# Fitting a nanobody to a nonpolar patch on a GFA family protein

A surface made of methionine, proline and aromatic rings offers few side chains for hydrogen bonding. A binder must recognize it largely by shape, covering nonpolar atoms without crowding them or cutting polar groups off from water. Our target, a GFA family protein from Pseudomonadota, poses this problem.

Target sequence: MCGQVKLRVSKPPVITGACHCTGCQKLSASAFSLTAIIPADGVEVIGQTAIGALHGESKYEYCPNCLNWLLTRPAGMPFANVRPTMFDVPAWSTPFMETCVEERLPWARTSAKHSFPKYPAADQYGPLMAEYAAQAG

Starting nanobody (VHH): QVKLQESGGGLVQPGGSLRLSCASSVPLSSFFFLGWYRQAPGKQRELVAGILGETRTDYADSVKGRFTISRDDAKNTVFLQMNSLTTEDTAVYYCNANSVEGGRPISYWGQGTQVTVSS

Predicted complex (target, then binder):
């Protein structure tokens, strides 16, 4: 928002999603958070981020001036989870899946193709990513 | 308990080839990412090659065209075929697998296998 920290994306998302958990509602001040998972070497951060909010072992990166939540970097993984709304009208802002729908605000609905009360099973992520990639063509 | 065990490293002349193997104690379908990293002395560990979501492969620019990652689900094994090796490829190579379990991202690593390219 303020321009002190900018994100540049050079690779397509692996998958997109919305999380309805009450933690994400609070962090985003919204009905859900939006995420695009992008290979880490396809995300460039220009400027200095601040680390805030603890949610598990992930580090939440914010702009220290305007406090916009920009991205999260899962530890030990070659991915960055970016906020699609930090970019101008990205085609990939639409959530493909939604998680924690058992916690959603009753009026909050998305166009996500897959909905989970909590989370996908571990062996479902691979097929979900494959399905996402096929439709992005 | 998930275990990843690398094999196939060793000493090879420049221009030679090696094939690294990584055996998983669980089915490969448990992971959304399977990859090989390497770490040369005094350098940071870097991603060499990965398989994302079962079919998408990605390679570091320095190894494109020379290295090939593949998987054999029946054997629970990931491979890295390394051709046209140079001394710049000398490093410890690590197998990596990533999963999401109960919404929590988890990264698994092998012990590493030494690859030395020397004339």
């Amino acid at each position: 928002m303020c321009g002190q920290v900018k994100l540049r994306v050079s690779k397509p998302p692996v998958i997109t999603g919305a999380c309805h958990c009450t933690g994400c509602q609070k962090l985003s001040a919204s009905a859900f958070s939006l995420t695009a998972i992008i290979p880490a070497d396809g995300v460039e951060v220009i400027g200095q981020t601040a680390i805030g909010a603890l949610h598990g072992e992930s580090k939440y990166e914010y702009c220290p001036n305007c406090l916009n939540w920009l991205l999260t970097r899962p530890a030990g993984m070659p991915f960055a989870n970016v906020r699609p709304t930090m970019f101008d009208v990205p085609a990939w802002s639409t959530p493909f899946m939604e998680t924690c729908v058992e916690e959603r605000l009753p009026w909050a609905r998305t166009s996500a193709k897959h909905s989970f009360p909590k989370y996908p099973a571990a062996d479902q992520y691979g097929p979900l990513m494959a399905e996402y990639a096929a439709q992005a063509g | 308990q998930v275990k990843l065990q690398e094999s196939g490293g060793g000493l090879v002349q420049p221009g030679g080839s090696l094939r690294l193997s990584c055996a998983s104690s669980v089915p490969l379908s448990s992971f959304f990412f399977l990859g090989w990293y390497r770490q040369a002395p005094g350098k940071q560990r870097e991603l060499v090659a990965g398989i994302l979501g079962e079919t998408r492969t990605d390679y570091a620019d320095s190894v494109k065209g020379r290295f090939t990652i593949s998987r054999d689900d029946a054997k629970n094994t990931v491979f890295l075929q390394m051709n046209s090796l140079t001394t710049e490829d000398t490093a410890v190579y690590y197998c990596n697998a990533n999963s999401v379990e109960g919404g929590r991202p988890i990264s698994y690593w092998g012990q590493g296998t030494q690859v030395t390219v020397s004339s």

Numbering runs sequentially along each chain and follows no antibody scheme. Every structure here is a model, and every gain, loss or tie is a computational estimate rather than a measurement.

At the start, the binder's Phe32 and Phe33 (CDR1) and Leu52 (CDR2) gather around the target's Phe79, while CDR3 lies against the target's Met77 and Tyr125. Each round mutates the baseline, meaning the best design so far, and is compared with it. Mutations always refer to the binder.

## The Phe79 patch and the Ala122–Asp123 edge

F32G, applied to the starting nanobody, yields a looser predicted binder. Phe32 rests against the target's Met77, Phe79 and Met129, and a ring suits these nonpolar neighbours. The glycine variant cannot be placed reliably, but deleting the side chain presumably leaves this patch uncovered. Phe32 stays.

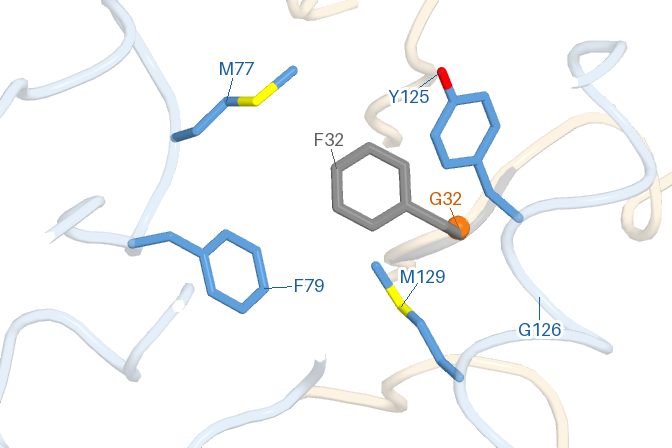
F32G overlaid on the earlier pose near the target's Met77, Phe79 and Met129, with the old side chain gray, the new one orange and target residues blue, as in all close-ups. Here and below, any dashes link polar atoms that lie close in one sampled model; some don't hold up in repeat predictions, and the text doesn't count them.

Following G102M+G103V, predicted binding is reduced. Both CDR3 glycines only graze the target's Tyr119, and the variant has no dependable pose. Added bulk or lost backbone freedom could be responsible, and this round cannot separate the two mutations. Neither is kept.

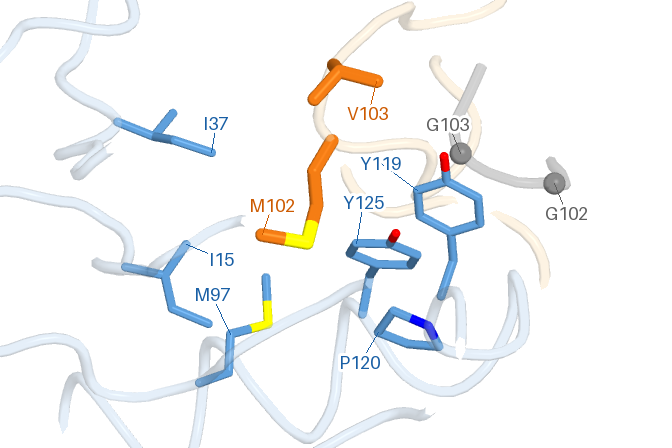
G102M+G103V overlaid on the earlier pose, near the target's Tyr119, Pro120 and Tyr125.

S30I, compared with the baseline, produces tighter predicted binding and is carried forward. In CDR1, Ser30 brushes the target's Ala122, and isoleucine brushes Asp123 as well. Elsewhere, the binder's Leu52 reaches target Val14, while its Glu54 leaves target Gly126. Such light contact at position 30 hardly explains the gain, which may come from a small shift in how the binder sits.

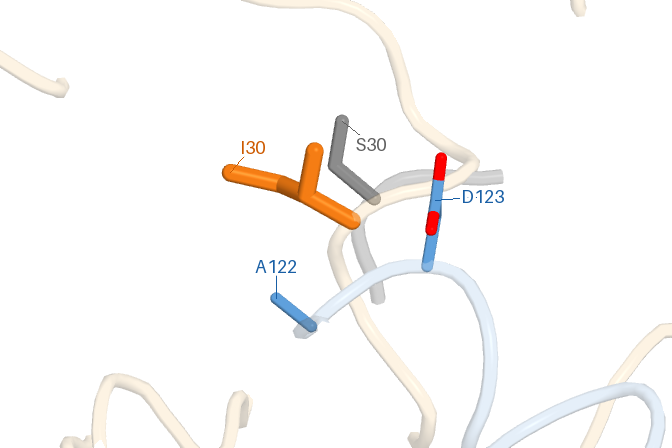
S30I beside the target's Ala122 and Asp123.

With S29R, predicted affinity holds steady. Ser29 in CDR1 skims the target's Ala122 and Asp123, whereas arginine lies against Asp123 and forms a salt bridge. An exposed ion pair competes with water and restricts a flexible side chain, which may cancel its benefit. The baseline keeps serine.

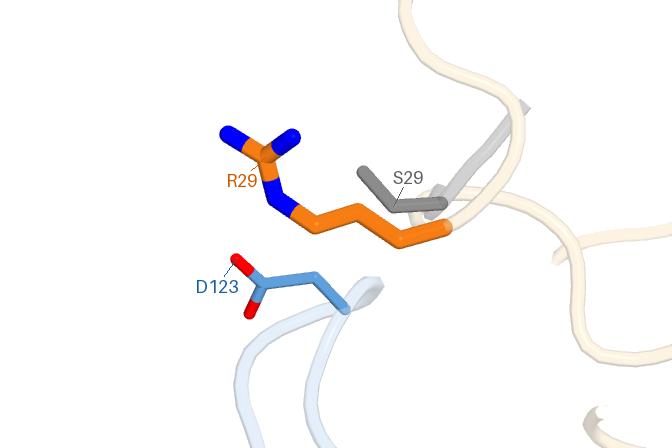
S29R next to the target's Asp123.

F32K yields a much looser predicted binder and is discarded. The ring again loses its place against the target's Met77, Phe79 and Met129, and no trustworthy pose emerges. Lysine has a long hydrocarbon stem, but its charged tip would probably be costly to bury among these residues.

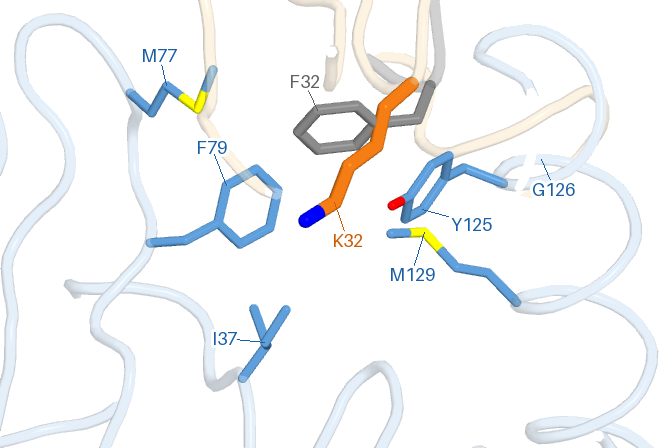
F32K overlaid on the earlier pose among the target's Met77, Phe79, Tyr125 and Met129.

## Val14, Pro39 and the Met77–Pro78 loop

Following L52W, predicted binding is enhanced, and tryptophan joins the baseline. Leu52 touches the target's Val14 and Phe79. The broader indole keeps both and adds Pro39 and Pro78, plausibly because prolines fit well against aromatic faces.

The neighbours adjust too. The binder's Arg56 now lies against target Pro12 and hydrogen bonds to its backbone, and Glu54 returns to target Gly126. The binder's Phe32 and Asn98 lose target Met77, and Phe33 loses target Phe79, so the gain may reflect the whole rearrangement.

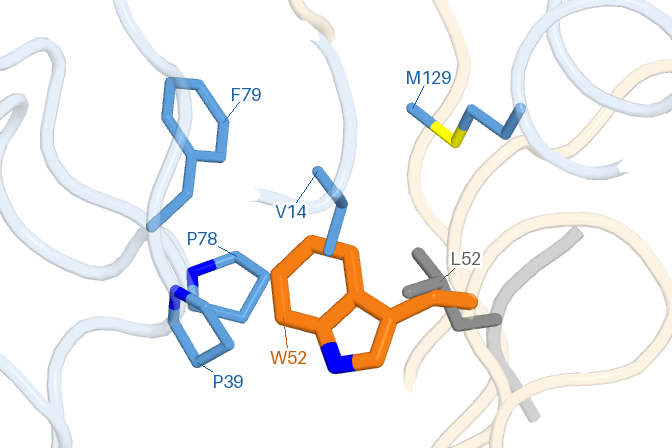
L52W among the target's Val14, Pro39, Pro78 and Phe79.

N98V+V100M in CDR3 produces tighter predicted binding, and both mutations are carried forward. Asn98 contacts the target's Pro78, and valine covers Met77 as well, putting hydrocarbon where a polar amide was. Met100 keeps the contact that Val100 made with target Tyr125. The binder's Phe32 gains target Ile37 and Tyr125, while a salt bridge from its Arg104 to target Glu57 disappears. Better nonpolar packing seems to outweigh that loss, though neither mutation can be credited alone.

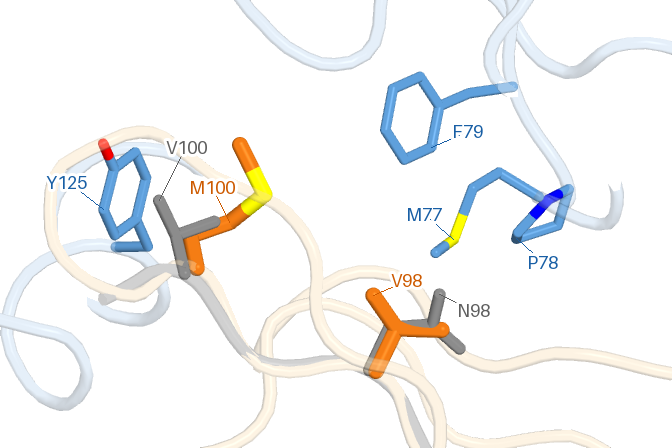
N98V+V100M against the target's Met77, Pro78, Phe79 and Tyr125.

## The CDR2 flank and the CDR3 loop

Under Y59L, predicted affinity holds steady. Tyr59 in CDR2 only just reaches the target's Lys11, and leucine makes no lasting contact. The position appears too peripheral to matter much, and tyrosine remains.

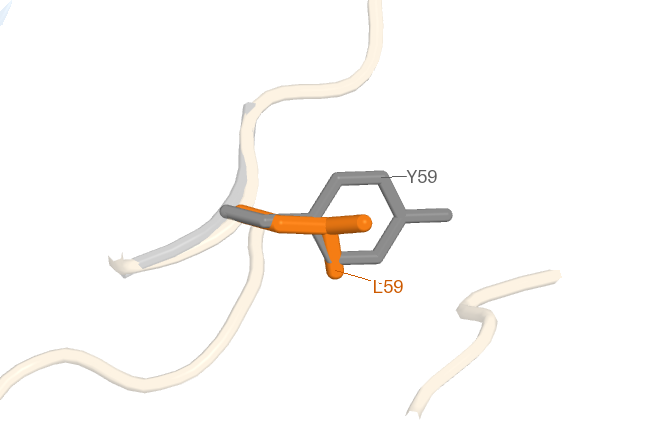
Y59L, with no target residue close enough to be drawn.

P105E yields a binder predicted to be equivalent to the baseline. Pro105 in CDR3 sits on the target's Met77 and Phe79. Glutamate keeps these and adds Pro74, while the binder's Val98 loses target Pro78. The tolerated charge suggests that the side chain's tip can reach water. The mutation is not adopted.

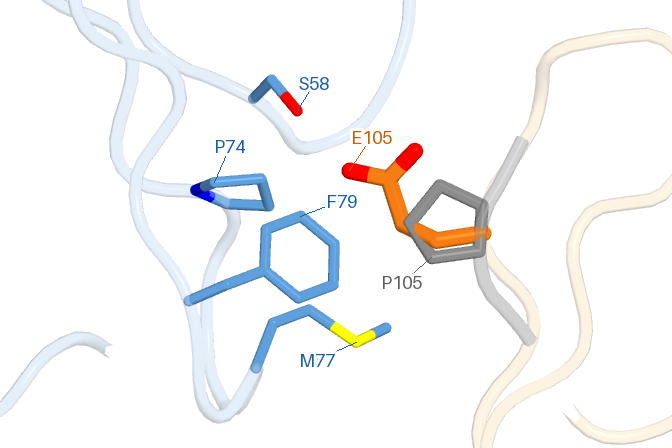
P105E near the target's Pro74, Met77 and Phe79.

Following G102M alone, predicted binding is unaltered, and glycine stays. Methionine grazes the target's Tyr119 just as glycine does. This points to G103V, or the combination, as the trouble in the earlier pair, although the baseline has changed since then.

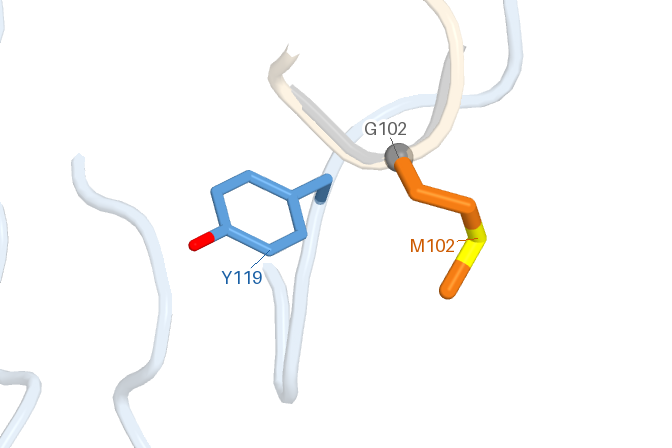
G102M beside the target's Tyr119.

P105W produces predicted binding on a par with the baseline. Tryptophan retains proline's contacts with the target's Met77 and Phe79 and adds Ile37. The binder's Phe32 gains target Val14, but Val98 again loses target Pro78. With three very different side chains faring alike, position 105 seems permissive, and extra contact here need not mean extra affinity. Proline remains.

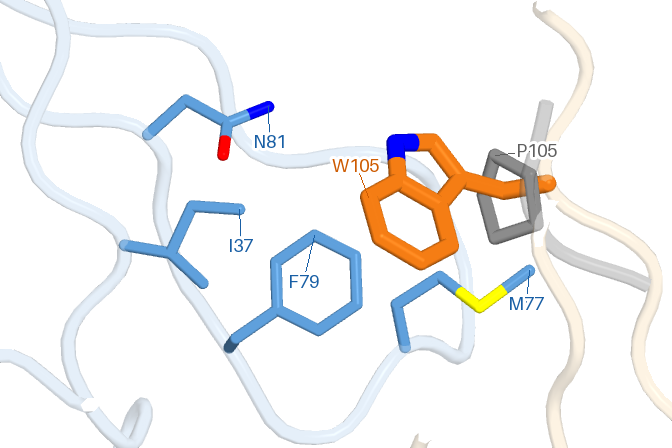
P105W against the target's Ile37, Met77 and Phe79.

## The Pro12–Pro13 backbone and the helix side

With R56F, predicted affinity falls. In the baseline, Arg56 of CDR2 donates hydrogen bonds to the backbone of the target's Pro12 and Pro13 and lies along Pro12, Val14 and Pro39. Phenylalanine has no donor and merely skims Pro39. The binder's Asp58 also ends up near the like-charged target Asp41. Even this proline-rich spot apparently calls for a polar partner, and arginine stays.

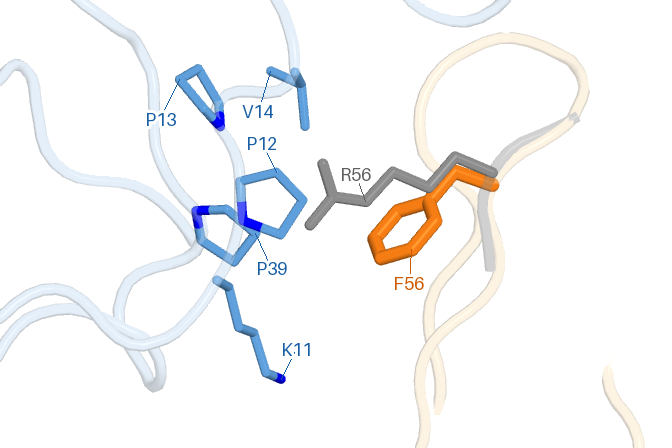
R56F near the target's Pro12, Pro13, Val14 and Pro39.

F32M+R56P yields a much looser predicted binder and is set aside. Phe32 spans the target's Ile37, Phe79, Tyr125 and Met129, while methionine holds only Met129. Pro56 loses arginine's hydrogen bonds and all stable contact. The binder's Asp58 again approaches target Asp41, and Glu54 leaves target Gly126. Two anchors seem to weaken together, and their shares of the loss are unknown.

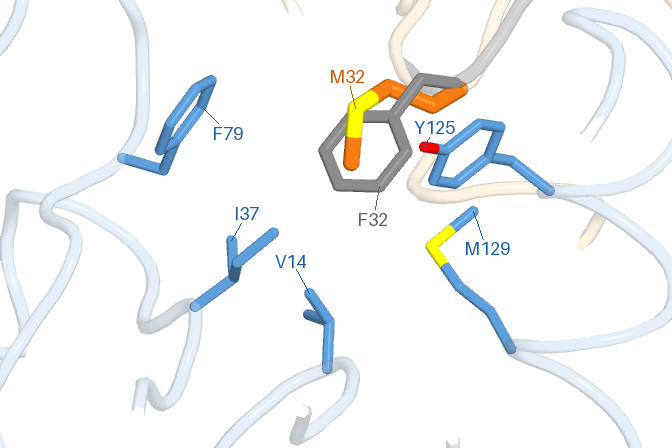
F32M, from the F32M+R56P pair, near the target's Ile37, Phe79, Tyr125 and Met129.

Following I30L, predicted binding is unaltered. Isoleucine lightly touches the target's Ala122 and Asp123, and leucine settles more firmly on Asp123. Either branched shape appears adequate at this edge, so the baseline keeps Ile30.

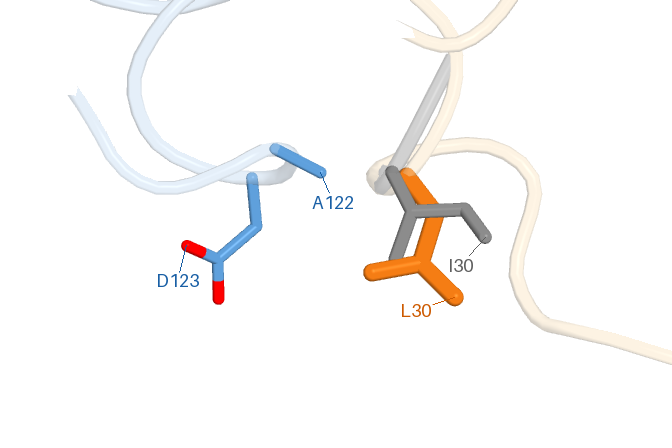
I30L beside the target's Ala122 and Asp123.

G53N produces looser predicted binding and is dropped. Gly53 in CDR2 brushes the target's Gly126 and Met129. Asparagine extends this faint contact to Ala130, but the binder's Glu54 loses Gly126. Glycine may let the loop approach the helix closely, or adopt a shape that a side chain disturbs.

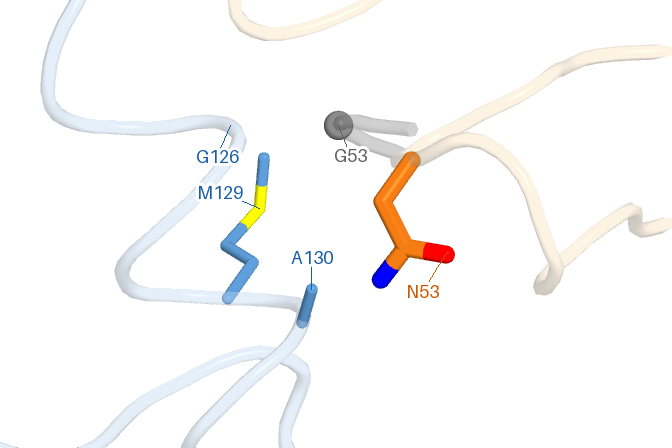
G53N facing the target's Gly126, Met129 and Ala130.

With F33T+R56F, predicted affinity falls sharply. Thr33 still touches the target's Pro78, as Phe33 does, while Phe56 again forfeits the backbone hydrogen bonds and only grazes target Pro39. The binder's Thr55 gains target Ala130, but Glu54 loses Gly126, Val98 loses Pro78, and Asp58 nears target Asp41. R56F alone costs less on the same baseline, so removing the Phe33 ring probably adds to the damage. Neither mutation is kept.

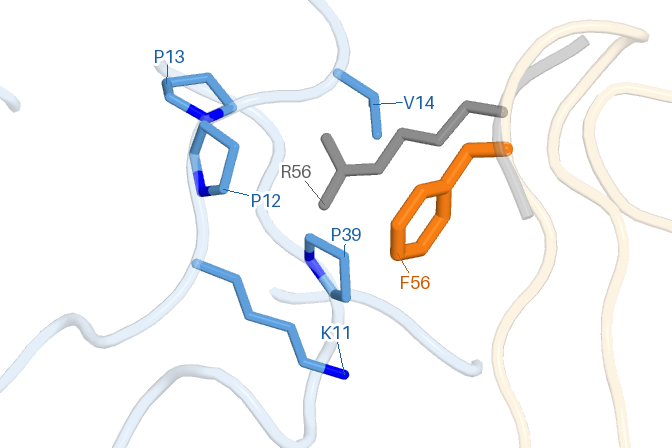
R56F, from the F33T+R56F pair, near the target's Pro12, Pro13, Val14 and Pro39.

## What this target wants from a binder

The best design is S30I+L52W+N98V+V100M. It is predicted to bind far more tightly than the starting nanobody, with a confidently modelled interface.

Final sequence: QVKLQESGGGLVQPGGSLRLSCASSVPLSIFFFLGWYRQAPGKQRELVAGIWGETRTDYADSVKGRFTISRDDAKNTVFLQMNSLTTEDTAVYYCNAVSMEGGRPISYWGQGTQVTVSS

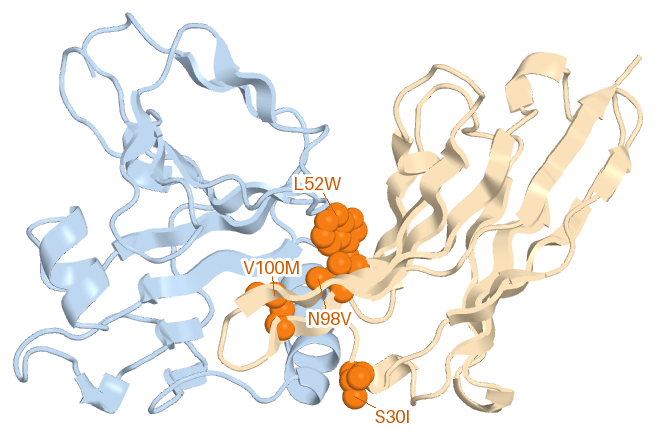
The whole final complex, with the target pale blue, the binder pale orange and side chains that differ from the start as orange spheres.

The predictions favor an aromatic core in the binder: Phe32 against the target's Ile37, Phe79, Tyr125 and Met129, Trp52 across its Val14, Pro39, Pro78 and Phe79, and probably Phe33 on its Pro78. Around this core they favor the nonpolar pair Val98 and Met100, covering the target's Met77, Pro78 and Tyr125, and isoleucine or leucine at binder position 30. The main polar anchor is the binder's Arg56, whose long side chain donates hydrogen bonds to the backbone of target Pro12 and Pro13.

They disfavor shrinking or charging binder position 32, removing the donor at 56, putting asparagine in place of Gly53, and enlarging Gly102 and Gly103 together. The mutations tried singly at binder positions 29, 59, 102 and 105 bring no predicted gain, even when they add a salt bridge or more nonpolar contact.